# Interface variants of a nanobody designed against a pyridoxamine 5'-phosphate oxidase domain protein

The target is pyridoxamine 5'-phosphate oxidase N-terminal domain-containing protein.

Target sequence: MLDPDVRRVLDGTSIAHLATALPDGSPHTVPLWIGTHGDQIVFLTGPGSRKARNLRRDPRLALSIAPADNPFEPVVVRGRVVEWLDGDAAWEIIDQLCTKYTGAPYPRDEERVVAVIEPERQTVGVG

Starting nanobody, numbered sequentially along the chain: QVQLVESGGGLVQPGGSLRLSCAASGFTFSDYSMTWVRQAPGKGPEWIATISKKDNTTYADSTKGRFTISRDNAKNTLYLQMTSLKPEDTALYYCARMVIEGDLPLRYDYRGPGTQVTVSS

All structures and outcomes here are computed, and none is confirmed by experiment.

## CDR2 and the target loop around Y106

Predicted engagement of the target intensifies greatly in the T58Q variant. Binder T58 only grazes target P105, whereas glutamine rests against that proline and hydrogen-bonds to the backbone of target Y106, probably because its amide reaches farther. Binder S33 also gains contact with target P107 as binder I100 loses it, and binder S52 gains a hydrogen bond to the backbone of target R108. This variant becomes the parent.

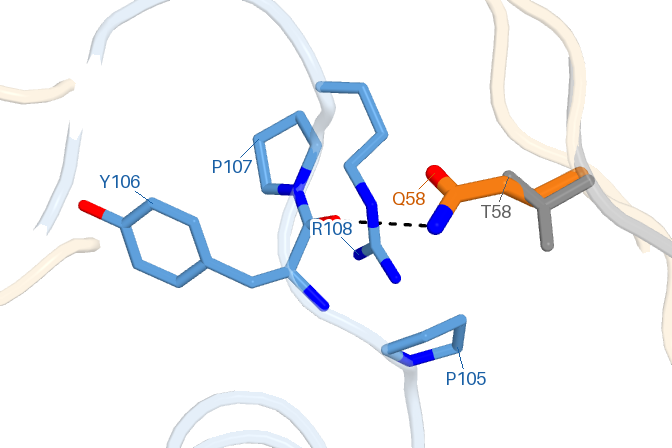
T58Q beside target P105, Y106, P107 and R108, with the old side chain gray, the new one orange and target residues blue. In every panel, a dashed line is a polar contact in that particular model; some don't hold up in repeat predictions, and the text doesn't count them.

## CDR3 and CDR1

On this prediction, Y108L would make binding stronger. The binder's tyrosine lies at the margin of target T102 and A104, while leucine settles against T102, suggesting that a smaller aliphatic side chain fits this helix better. The swap is carried forward, although the backbone of binder D103 loses a hydrogen bond to target K51.

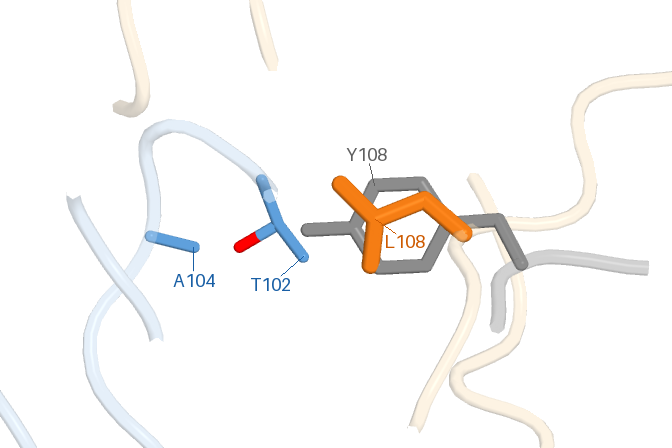
Y108L with target T102 and A104.

Given S33I, the binder is expected to bind far worse. In CDR1, serine touches target P107 and hydrogen-bonds to target D109; isoleucine keeps only the proline contact. Binder S52 and N56 each lose an interaction with target R108, and binder L108 leaves target T102. The branched side chain may crowd the target loop and disturb its neighbors. The parent is retained.

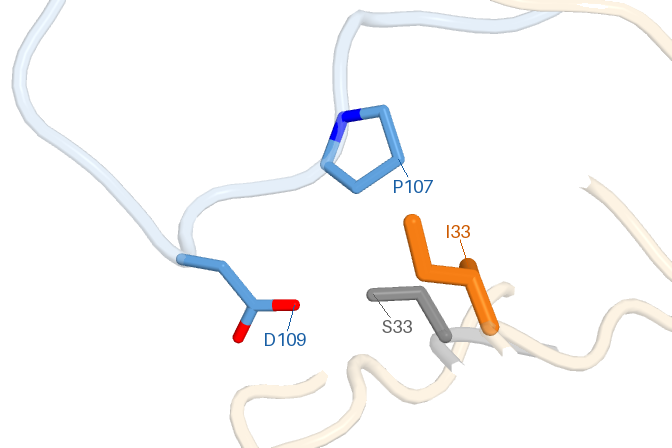
S33I with target P107 and D109.

Modelled binding by the S33A/L104D variant surpasses that of the parent. Alanine keeps the contact with target P107 but cannot hydrogen-bond to D109. In CDR3, leucine had rested on target P31, whereas aspartate lies against target L44, T45 and R112. It forms salt bridges with K51 and R112, hydrogen-bonds to T45 and the G46 backbone, and bonds to target Y106 through its own backbone.

Binder L106 gains contact with target C98 and T102, while binder I100, P105 and L108 each lose some packing. The carboxylate appears well matched to this basic, polar site, although neither swap is tested alone. Both enter the parent.

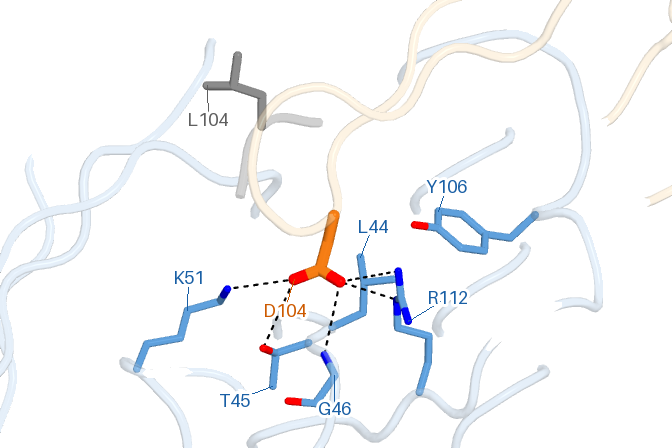
L104D, with the old binder laid onto the new pose, among target L44, T45, G46, K51, Y106 and R112.

## CDR2 and the base of CDR3

S52I/L108I is predicted to be highly unfavorable for binding. In the parent, binder S52 hydrogen-bonds to target D109 and the R108 backbone, and binder L108 now only brushes target T102. The variant cannot be placed reliably on the target, so its contacts are unknown. Replacing a small hydroxyl-bearing residue with a bulkier one is a plausible cause, but L108I may contribute. Neither swap is kept.

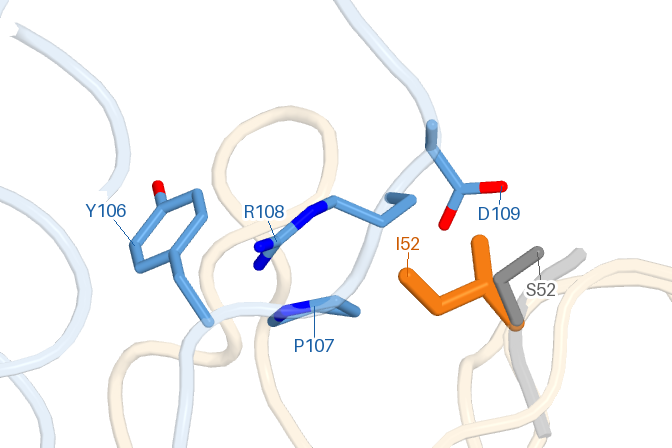
S52I, with the variant laid onto the parent's pose, near target Y106, P107, R108 and D109.

## CDR3 between target W33 and R112

If D104N/L106D is introduced, the computed verdict is impaired binding. Asparagine loses the aspartate's salt bridges and hydrogen bonds and merely skims target P31. Binder L106 had contacted target W33, C98, T102, Y106 and P107; aspartate keeps only W33 and Y106, forming hydrogen bonds with both. New packing elsewhere, including binder D103 on target V30, does not compensate. Removing charge from a basic site and adding it to a largely nonpolar one could both be costly. The parent stands.

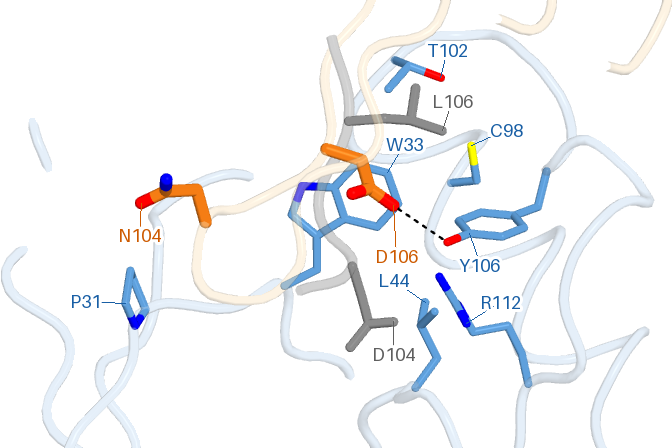
D104N/L106D with target P31, W33, L44, C98, T102, Y106 and R112.

Predicted engagement wanes in the L106M variant, which is set aside. Methionine retains target W33 and T102 but loses C98, Y106 and P107, while binder I100 picks up target Y106. Since both side chains are hydrophobic, leucine's compact, branched shape probably matters.

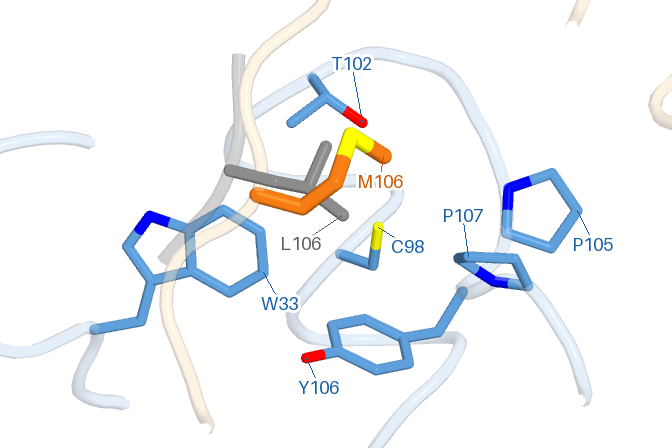
L106M with target W33, C98, T102, P105, Y106 and P107.

On this prediction, D104E would leave binding about the same. Glutamate preserves the aspartate's packing, its hydrogen bonds and its salt bridge to target K51. It still touches target R112, though without a salt bridge. The site seems to accept a carboxylate on either length of side chain, and the parent keeps aspartate.

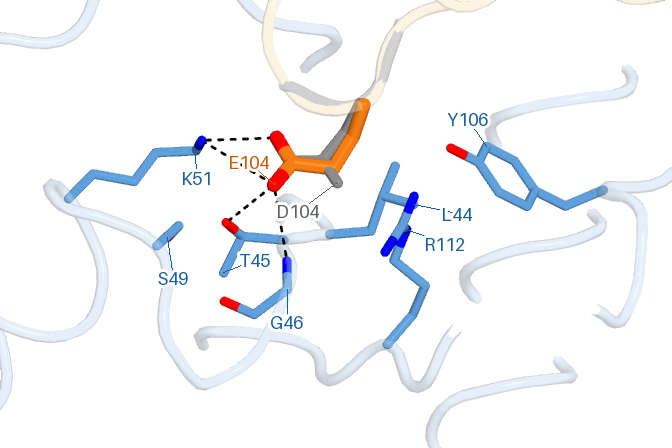
D104E with target L44, T45, G46, S49, K51, Y106 and R112.

Given K54R/P105M, the binder is expected to bind much as before. In CDR2, arginine stays against target D109 and keeps the hydrogen bond from its own backbone, but lacks lysine's bond to the D109 backbone. In CDR3, methionine adds target I15 and P31 to the proline's contacts with L32 and W33. The swaps may each be neutral or may offset one another, and neither is adopted.

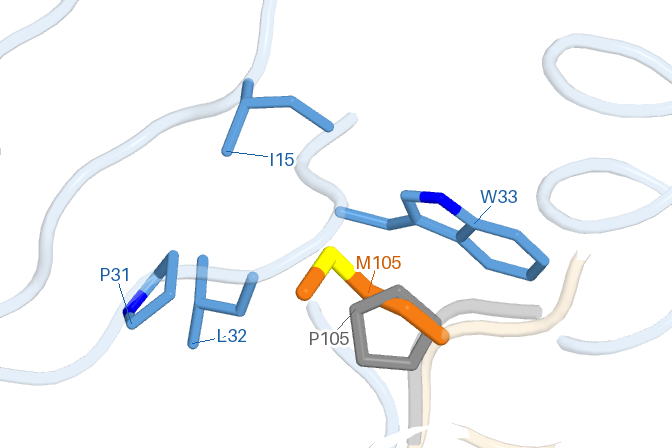
Binder swap P105M with target I15, P31, L32 and W33.

Modelled binding by the L108Y variant falls far behind that of the parent, so leucine stays. Both residues make only marginal contact with target T102, as tyrosine also does with A104, so the direct contacts explain little. However, binder D104 loses its packing with target T45 and its backbone bond to Y106, and binder L106 loses target T102. The aromatic ring may shift how CDR3 sits.

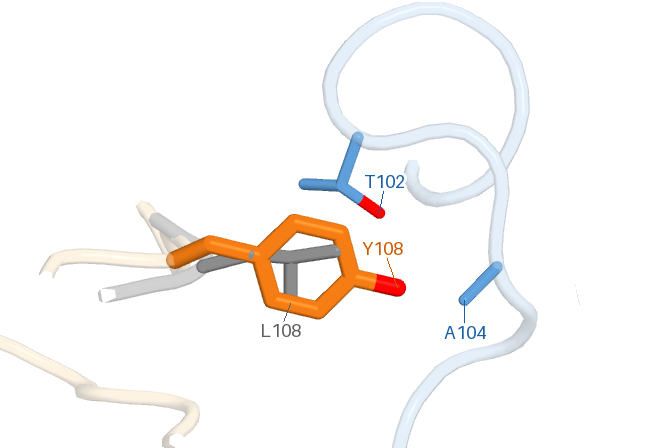
L108Y with target T102 and A104.

L106P/L108N is computed to be strongly unfavorable for binding and is discarded. Proline retains only target W33 and Y106 from the leucine's contacts, while asparagine, like the leucine it replaces, scarcely reaches target T102. Binder D104 loses several interactions, including its salt bridge to target K51, although binder T50 and I100 gain packing on the target loop. Proline's constrained backbone could distort CDR3, but its effect cannot be separated from that of L108N.

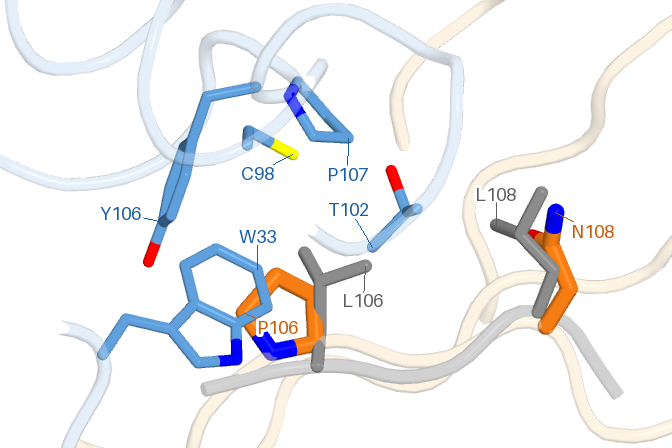
L106P/L108N with target W33, C98, T102, Y106 and P107.

With D104I introduced, the prediction is impaired binding, and the parent is unchanged. Isoleucine gives up the aspartate's whole polar network for a glancing contact with target P31, and binder L106 loses target C98 and T102. Together with the tolerance of glutamate, this single swap suggests that a carboxylate is what holds binder position 104 near target K51 and R112.

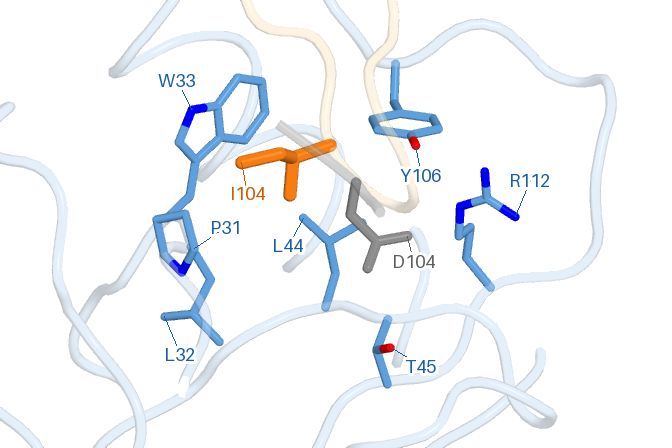
D104I with target P31, L32, W33, L44, T45, Y106 and R112.

Predicted engagement drops sharply in the L106F variant, which is not retained. Of the target surface that leucine covers, phenylalanine reaches only W33, and only faintly. The rigid ring is probably too large for the space between target W33 and Y106.

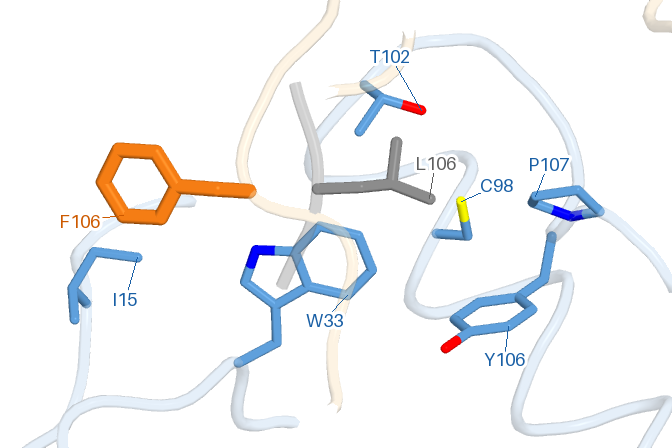
L106F with target I15, W33, C98, T102, Y106 and P107.

## CDR2 and CDR3 along the target loop from Y106 to R112

On this prediction, S52R would make binding much weaker, so serine remains. As with S52I/L108I, no dependable arrangement of the complex emerges. Although target D109 and E110 offer negative charge nearby, arginine probably cannot fit where serine tucks against target R108 and hydrogen-bonds to the loop.

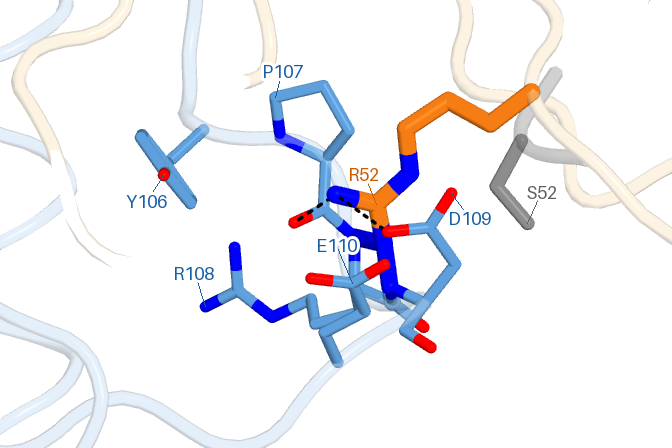
S52R with target Y106, P107, R108, D109 and E110.

Given I100L, the binder is expected to bind about as well as the parent, and the swap is not taken up. Both isomers sit at the fringe of target Y106 and R112. Binder L106 loses target C98 and T102 without evident cost, suggesting that its contacts with target W33, Y106 and P107 matter more.

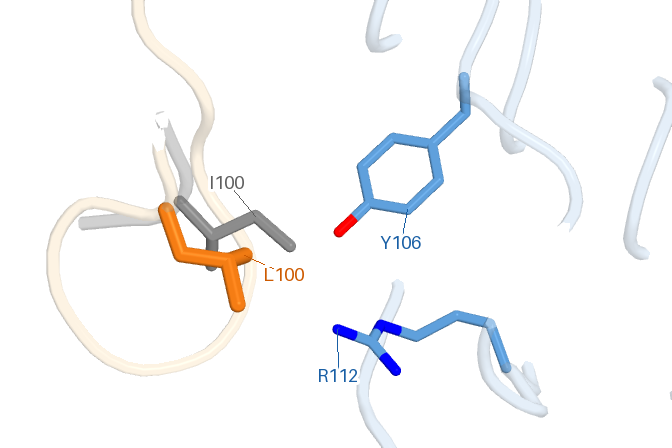
I100L with target Y106 and R112.

## The whole interface

The best design is S33A/T58Q/L104D/Y108L. It is predicted to bind far better than the starting nanobody, and its interface is modelled with confidence.

Final sequence: QVQLVESGGGLVQPGGSLRLSCAASGFTFSDYAMTWVRQAPGKGPEWIATISKKDNTQYADSTKGRFTISRDNAKNTLYLQMTSLKPEDTALYYCARMVIEGDDPLRLDYRGPGTQVTVSS

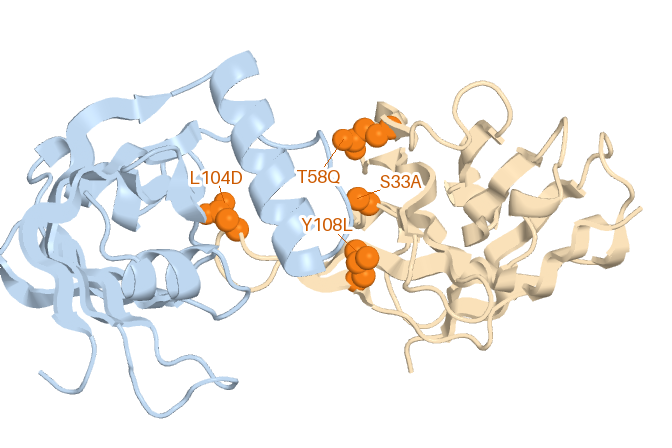
The final complex, with the target pale blue, the binder pale orange and side chains that differ from the start shown as orange spheres.

The predictions favor a binder that follows the target loop from A104 to E110 with hydrogen bonds and close packing. Binder Q58 reaches the loop's backbone, and binder S52, K53, K54 and N56 engage target R108 to E110. Binder W47 and M98 cover the loop's prolines, along with a small residue at position 33, alanine or serine.

In CDR3, they favor aspartate or glutamate at binder position 104, facing target T45, G46, K51 and R112. Leucine is preferred at binder position 106, against target W33, Y106 and P107, and also at binder position 108. Binder position 100 accepts isoleucine or leucine, and K54R/P105M is tolerated as a pair.

The predictions argue against bulky residues at binder positions 33 and 52, an uncharged residue at 104, and tyrosine at 108. Every variant that replaces binder L106 fares worse, including those with methionine or phenylalanine, so this site appears to need a matching shape as well as hydrophobicity.